An isoleucine in a loop of bL21, a protein of the large ribosomal subunit, sits in the middle of the site that a designed nanobody is modelled to cover. Around it, this target from Spirochaetota offers a mix of hydrophobic and charged side chains. Nothing here is measured in a lab: every structure and every outcome is a computed prediction.

Target sequence: MKAIIEDRSRQYTVAIGDTLAIDRIEGLEEGKEVTFDNVMMITNDKNETKFGAPFVAGSSVIGKVVNNSIRDPKIIVFKFKRRKGYKRTKGHKQERTLIKIESIKA

Starting nanobody: QVQLVESGGGLVQAGGSLRLSCAASRSDVSIAKMGWYRQAPGKQRELVADIFESGVIVYADSVKGRFTIARDNAKNTAYLQMNSLKPEDTAVYYCNAKERGYNAPPLWGQGTQVTVSS

Structure prediction before any mutation:
Amino acid sequence: MKAIIEDRSRQYTVAIGDTLAIDRIEGLEEGKEVTFDNVMMITNDKNETKFGAPFVAGSSVIGKVVNNSIRDPKIIVFKFKRRKGYKRTKGHKQERTLIKIESIKA
Amino acid sequence: QVQLVESGGGLVQAGGSLRLSCAASRSDVSIAKMGWYRQAPGKQRELVADIFESGVIVYADSVKGRFTIARDNAKNTAYLQMNSLKPEDTAVYYCNAKERGYNAPPLWGQGTQVTVSS
């Protein structure tokens, strides 16, 4: 079973057991169970497909937060407090939230 | 200053439904998450549901499958649909929100009583 979900105007094809990498979600803790309700398409194991308009009603994708990467304090300068508009002081490292896909509910 | 305006709640029989709404007083600020906590008499305040700006949701185990949270980012408004209500759901429900930013303090609504009779 596979699904396409939407997160922040991007689409992701997921299956149970996948690790999904998306742009970091501020304030989301590791180990939390999370729900994606913006499911655009579901294909079951019989190759039957439901399409949303834009989302498939009553469906969801359930995952668990594996890692919610935050900036390394050493990279930000280790005495520096974060300020609005000054969130990246060294290097270009894309921050990600990693989510293990646990189930897909049709 | 951002304030939370709550609506909904009331008295309902077990098995019934209620819908709570919570709107931030300004739509021109980024709200990183919105949600509800609840507090029954003599108990600690507990999370019911959070919805993040991206649309990702966290539910408390006790409400999974019965409650649904959604948000309208353009209006900075969240909605909690509470179905299959049980007497154990009786509590004051507090809207909670946090603006984007490291030091943004949490925002709290005034609270809305939900009473589920058996």
């Amino acid at each position: 079973m596979k699904a396409i979900i939407e997160d922040r105007s991007r689409q992701y094809t997921v299956a149970i057991g996948d690790t999904l990498a998306i742009d970091r979600i501020e304030g989301l803790e590791e180990g939390k169970e999370v729900t994606f309700d913006n499911v655009m398409m579901i294909t079951n194991d019989k190759n039957e497909t439901k399409f949303g308009a834009p989302f498939v009603a009553g469906s969801s994708v359930i995952g668990k937060v594996v890692n919610n990467s935050i900036r390394d304090p050493k990279i930000i300068v280790f005495k520096f407090k974060r300020r609005k508009g000054y969130k990246r002081t060294k290097g270009h490292k894309q921050e990600r939230t990693l989510i293990k896909i646990e189930s897909i509910k049709a | 200053q951002v304030q939370l305006v709550e609506s909904g709640g009331g008295l309902v029989q077990a098995g019934g439904s209620l819908r709570l709404s919570c709107a931030a007083s300004r739509s021109d600020v980024s709200i990183a998450k919105m949600g509800w906590y609840r507090q029954a008499p003599g108990k600690q305040r507990e999370l019911v549901a959070d919805i993040f700006e991206s649309g990702v949701i966290v539910y408390a185990d006790s409400v999974k499958g019965r409650f649904t949270i959604a948000r309208d980012n353009a209006k900075n408004t969240a909605y909690l649909q509470m179905n299959s209500l049980k007497p154990e759901d009786t509590a004051v429900y507090y809207c909670n929100a946090k603006e984007r930013g490291y030091n943004a303090p949490p925002l709290w609504g005034q609270g809305t009583q939900v009473t589920v009779s058996s």

Residues are numbered sequentially along each chain, without an antibody numbering scheme. That isoleucine is the target's Ile25, initially touched by Phe52 and Val56 of the binder's CDR2 loop. Each step makes one substitution in the parent, meaning the best design so far.

## Step 1: Ser54 to Gly

Problem: The binder's Ser54, in CDR2, rests against the target's Arg8. What does changing Ser54 to Gly do?

Solution: Predicted affinity increases, and Gly54 is carried forward. It only grazes the target's Glu6, Asp7, Arg8 and Asn38. Since a contact is given up, the benefit may come from relieved crowding or from the extra backbone shapes open to glycine.

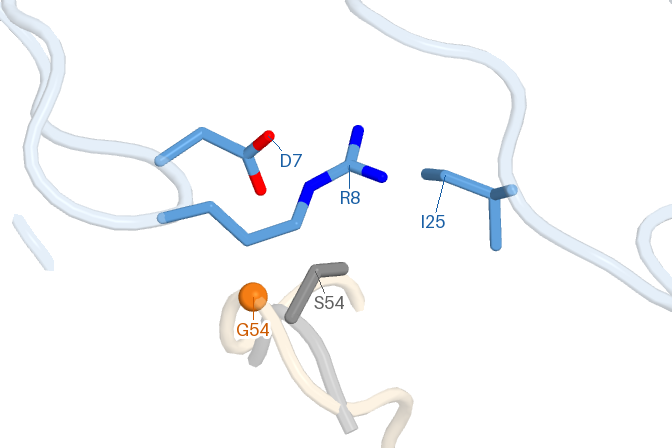
Ser54 to Gly, with the old side chain in gray, the new residue in orange and the target's Asp7, Arg8 and Ile25 in blue. Only one of the repeated predictions is pictured each time, with dashes for its possible hydrogen bonds; the text counts only contacts that most of the models share.

## Step 2: Val56 to Thr

Problem: How does the binder respond to changing Val56 to Thr, also in CDR2?

Solution: Predicted binding is greatly reduced, so valine stays. Val56 nestles against the target's Ile25, Val34 and Phe36, whereas the variant cannot be placed with confidence. Threonine has nearly the same shape but trades a methyl for a hydroxyl, which probably suits this oily patch poorly.

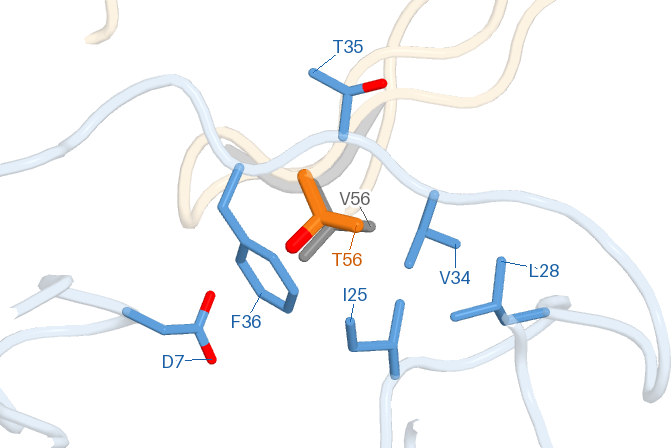
Val56 to Thr, with the target's Ile25, Val34 and Phe36 among the residues drawn.

## Step 3: Phe52 to His

Problem: What follows from changing the binder's Phe52 to His, one aromatic ring for another?

Solution: The variant is a poorer predicted binder and is dropped. Phenylalanine covers the target's Ile25, Gly27 and Leu28, while the smaller, more polar histidine keeps only Ile25. Elsewhere, the binder's Gly54 backbone gains a hydrogen bond to the target's Asn38, and its Val58 meets the target's Lys32, but these apparently fail to compensate.

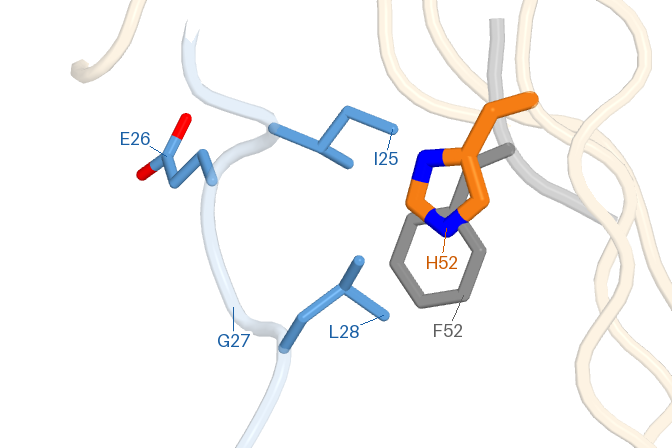
Phe52 to His, beside target residues Ile25 to Leu28.

## Step 4: Phe52 to Leu

Problem: And if the binder keeps a hydrophobic side chain here, changing Phe52 to Leu?

Solution: This is predicted to be highly damaging, and Phe52 remains. The fit against the target's Ile25, Gly27 and Leu28 gives way to an uncertain placement of the binder. Hydrophobicity alone seems insufficient, and branched leucine may be a poor match for a surface that accepts a flat ring.

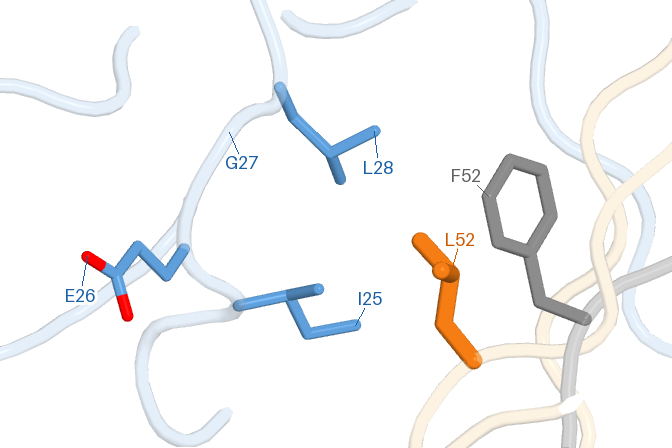
Phe52 to Leu, with the target's Ile25, Glu26, Gly27 and Leu28.

## Step 5: Gly54 to Thr

Problem: What happens when the binder's Gly54 to Thr substitution adds a branched side chain?

Solution: Predicted affinity decreases, so glycine is kept. Where Gly54 only skims the target, threonine leans on its Arg8, as serine did. That contact again accompanies the less favored design, suggesting that bulk here costs more than it earns.

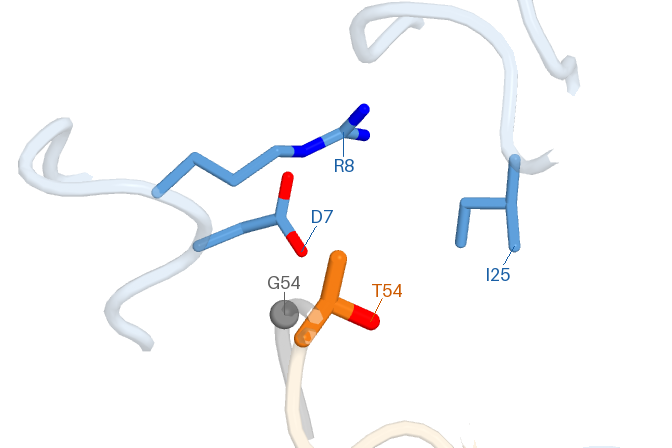
Gly54 to Thr, near the target's Asp7, Arg8 and Ile25.

## Step 6: Val56 to His

Problem: How does the binder fare with Val56 to His?

Solution: It is a far poorer predicted binder, and the parent stands. No reliable arrangement of the complex emerges, so there are no new contacts to read. Histidine is larger and more polar than valine, and either property could disturb the fit against the target's Ile25, Val34 and Phe36.

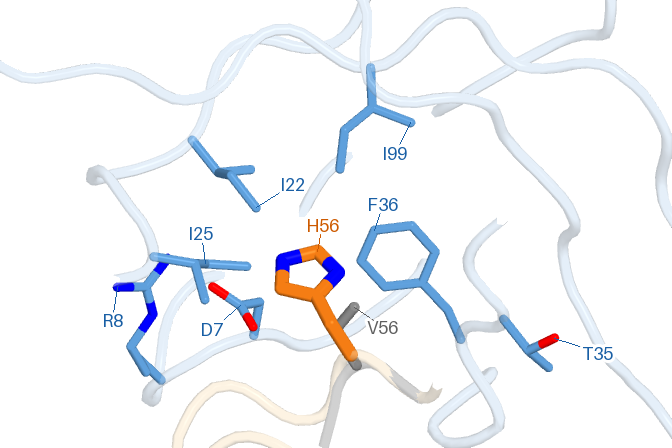
Val56 to His, laid onto the earlier design's pose, with target residues including Ile25, Thr35 and Phe36.

## Step 7: Ile57 to Leu

Problem: The binder's Ile57 lies along a target strand. What is the effect of changing Ile57 to Leu?

Solution: The substitution is predicted to be deleterious and is discarded. Both residues make a backbone-to-backbone hydrogen bond with the target's Thr35 and touch its Asp37, and leucine adds packing against Thr35. The contacts do not explain the decline.

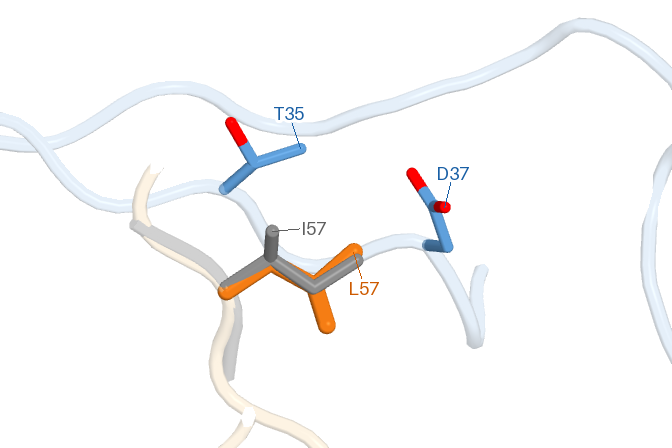
Ile57 to Leu, alongside the target's Thr35 and Asp37.

## Step 8: Ala32 to Asn

Problem: Over in the binder's CDR1, what comes of changing Ala32 to Asn?

Solution: Predicted binding is improved, and this variant becomes the parent. Alanine has no consistent contact with the target, but asparagine forms a hydrogen bond to the backbone of the target's Glu26. Its longer, polar side chain plausibly gives the binder another hold on this loop.

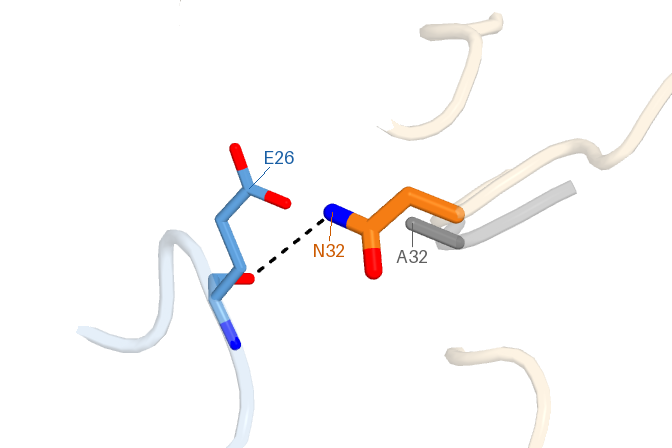
Ala32 to Asn, shown with the target's Glu26.

## Step 9: Phe52 to Glu

Problem: What does a negative charge do when the binder changes Phe52 to Glu?

Solution: Predicted affinity decreases sharply, and the substitution is rejected. The model no longer settles on a dependable complex. Glutamate removes the ring from the target's Ile25, Gly27 and Leu28, and would probably be costly to bury against such nonpolar neighbors.

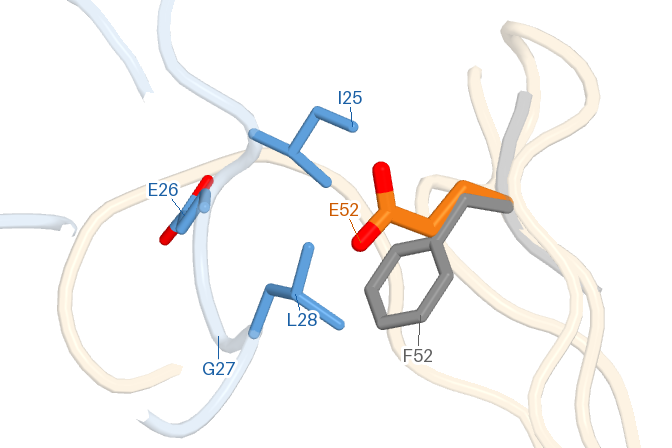
Phe52 to Glu, laid onto the earlier design's pose beside target residues Ile25 to Leu28.

## Step 10: Gly54 to Ala

Problem: Changing the binder's Gly54 to Ala adds a single methyl group. How does that play out?

Solution: It is predicted to be damaging, so Gly54 stays. Alanine presses against the target's Arg8 and Ile25, replacing glycine's faint contacts with Asp7, Arg8 and Asn38. Serine, threonine and alanine all trail glycine, which points to tight space or a backbone shape that disfavors a side chain.

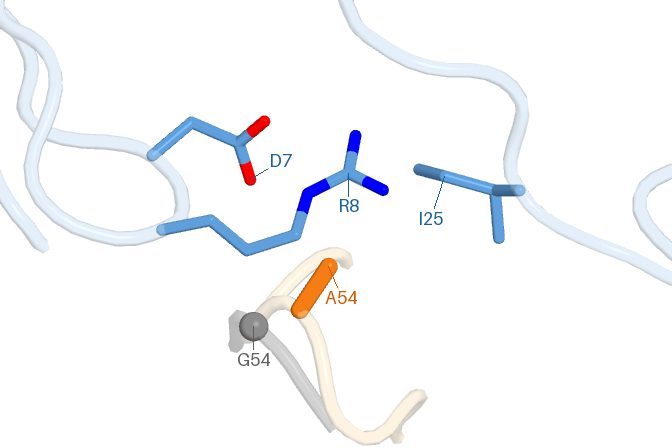
Gly54 to Ala, with the target's Asp7, Arg8 and Ile25.

## Step 11: Phe52 to Met

Problem: How does a flexible hydrophobic side chain behave, with the binder's Phe52 to Met substitution?

Solution: Predicted binding is severely reduced, leaving the parent unchanged. The binder's position becomes uncertain, as it does with leucine. Methionine can bend to fit many surfaces, but it apparently cannot reproduce the broad face that phenylalanine presents to the target's Ile25, Gly27 and Leu28.

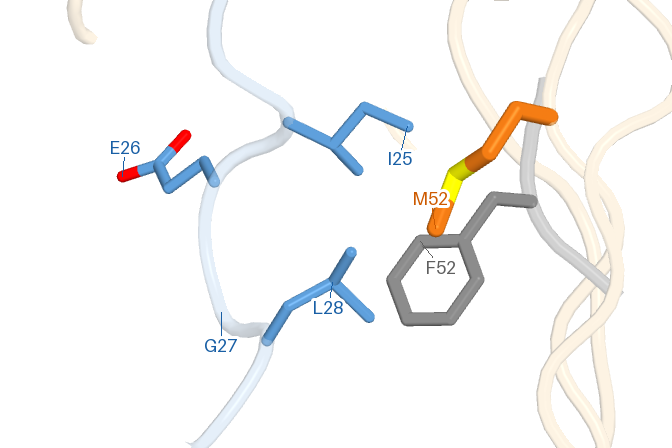
Phe52 to Met, next to the target's Ile25, Glu26, Gly27 and Leu28.

## Step 12: Ile57 to Lys

Problem: What does a positive charge do when the binder changes Ile57 to Lys?

Solution: The variant is a better predicted binder and takes over as parent. Lysine preserves the backbone hydrogen bond with the target's Thr35 and the packing against its Asp37, then adds a salt bridge to that aspartate. The charge pairing, which neither isoleucine nor leucine can offer, is the likely gain.

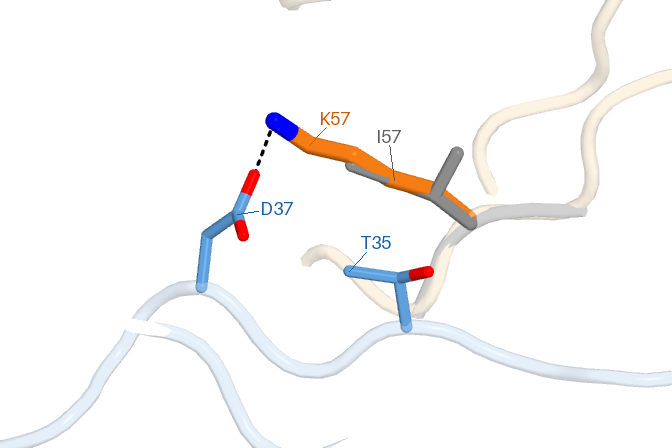
Ile57 to Lys, with the target's Thr35 and Asp37.

## Step 13: Phe52 to Gly

Problem: What if the binder loses this side chain altogether, changing Phe52 to Gly?

Solution: Predicted affinity decreases, and Phe52 is retained. Glycine merely brushes the target's Ile25 and loses Gly27 and Leu28. The binder's Asn32 and Lys33 now touch Ile25, and Asn32 gains a hydrogen bond to the target's Arg24 backbone, while the binder's Lys57 stops packing against Asp37. This rearrangement may explain why the loss is milder than with leucine, methionine or glutamate, though those were tried in earlier parents.

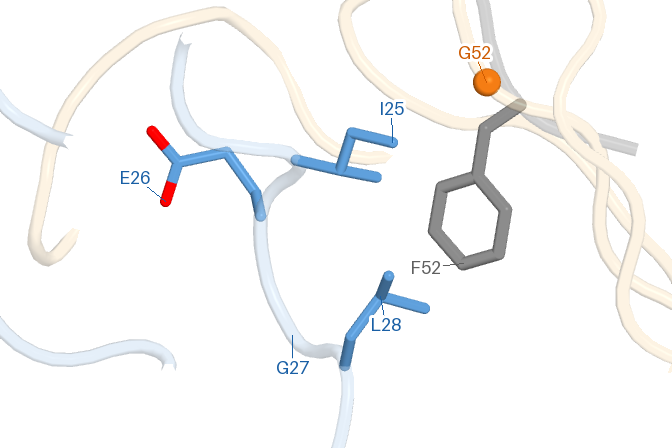
Phe52 to Gly, beside target residues Ile25 to Leu28.

## Step 14: Lys57 to Asn

Problem: How does a neutral polar side chain compare, changing the binder's Lys57 to Asn?

Solution: The substitution is predicted to be deleterious, so lysine remains. Asparagine keeps the backbone bond to the target's Thr35 and also packs against that residue. At the target's Asp37, however, a hydrogen bond replaces both the salt bridge and the packing, supporting the idea that lysine's charge and reach matter.

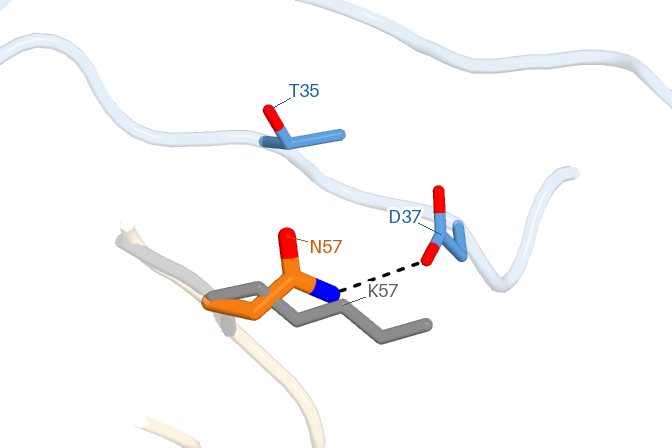
Lys57 to Asn, near the target's Thr35 and Asp37.

## Step 15: Arg100 to Tyr

Problem: In the binder's CDR3, what results from changing Arg100 to Tyr?

Solution: This is predicted to be advantageous, and Tyr100 joins the parent. Arginine makes no lasting contact with the target, and tyrosine only grazes its Glu26. So faint a contact does not account for the gain, which might instead involve the shape of CDR3.

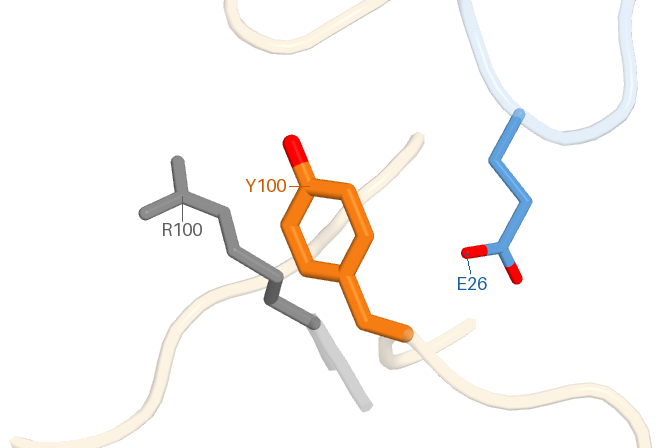
Arg100 to Tyr, shown with the target's Glu26.

## Step 16: Tyr102 to Phe

Problem: What is the effect of removing a CDR3 hydroxyl, changing the binder's Tyr102 to Phe?

Solution: Predicted binding is essentially unchanged, and the parent keeps Tyr102. Either ring makes only glancing contact with the target's Glu26, so the hydroxyl appears to contribute little.

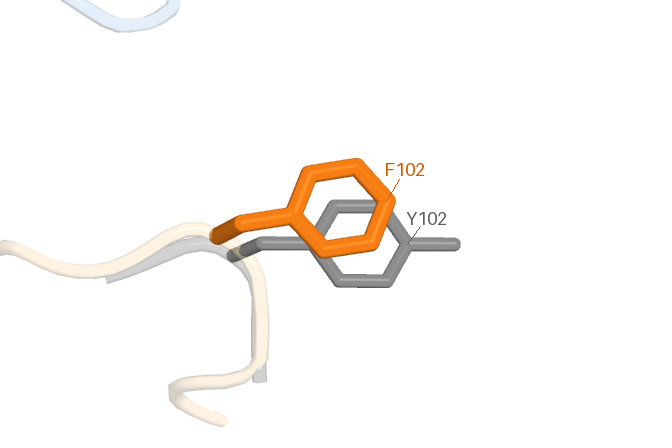
Tyr102 to Phe, with no target residue close enough to be drawn.

## Step 17: Val56 to Thr

Problem: With Asn32, Lys57 and Tyr100 now in the binder, how does Val56 to Thr fare?

Solution: Predicted affinity decreases, and valine stays. This time the complex can be placed, with threonine touching the target's Ile25 and Val34 but missing Phe36. The penalty is smaller than in step 2, perhaps because the intervening substitutions together steady the interface.

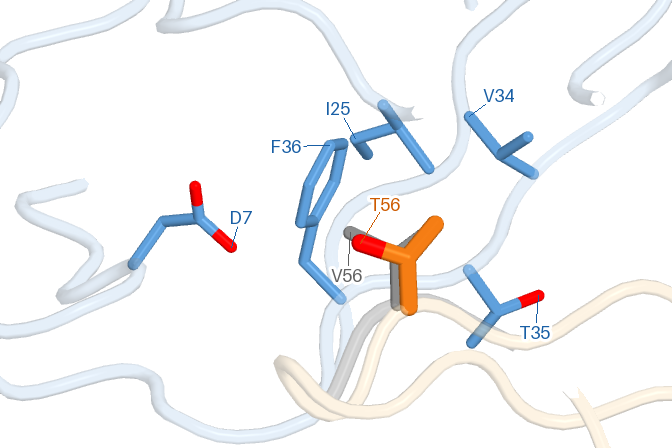
Val56 to Thr, with target residues including Ile25, Val34 and Phe36.

## The resulting design

The best design overall comes from step 15 and combines Ala32 to Asn, Ser54 to Gly, Ile57 to Lys and Arg100 to Tyr. It is a far better predicted binder than the starting nanobody, with a confidently modelled interface.

Final nanobody: QVQLVESGGGLVQAGGSLRLSCAASRSDVSINKMGWYRQAPGKQRELVADIFEGGVKVYADSVKGRFTIARDNAKNTAYLQMNSLKPEDTAVYYCNAKEYGYNAPPLWGQGTQVTVSS

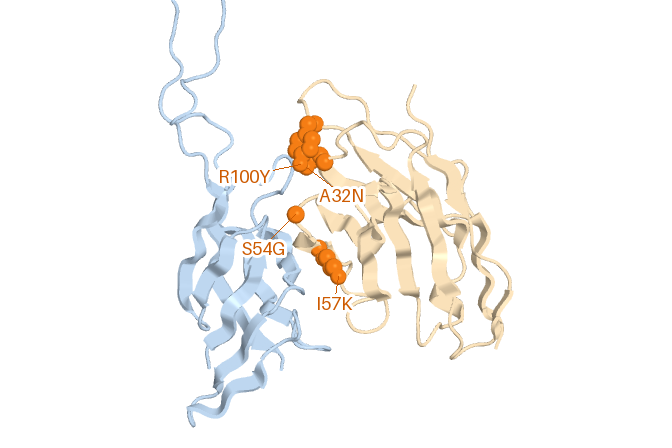
The whole final complex, with the target in pale blue, the binder in pale orange and the side chains that differ from the start as orange spheres.

## What this target wants

The predictions favor a hydrophobic center supplied by CDR2. The binder's Phe52 lays an aromatic ring over the target's Ile25, Gly27 and Leu28, while its compact, nonpolar Val56 fits against Ile25, Val34 and Phe36. Between them, glycine is preferred at binder position 54.

Around that center, the predictions favor well-matched polar groups. The binder's Lys57 pairs its backbone with the target's Thr35 and its positive charge with Asp37, and the binder's Asn32 hydrogen-bonds to the target's Glu26 backbone. Two further links are present in both the starting and final designs but go untested: the binder's framework Lys64 forms a salt bridge with the target's Glu33, and its Gly101 backbone bonds to Glu26. Tyrosine is favored over arginine at binder position 100, for unclear reasons.

On this evidence, avoid replacing the binder's Phe52, even with another hydrophobic residue, and avoid polar groups at 56, side chains at 54 and giving up the positive charge at 57.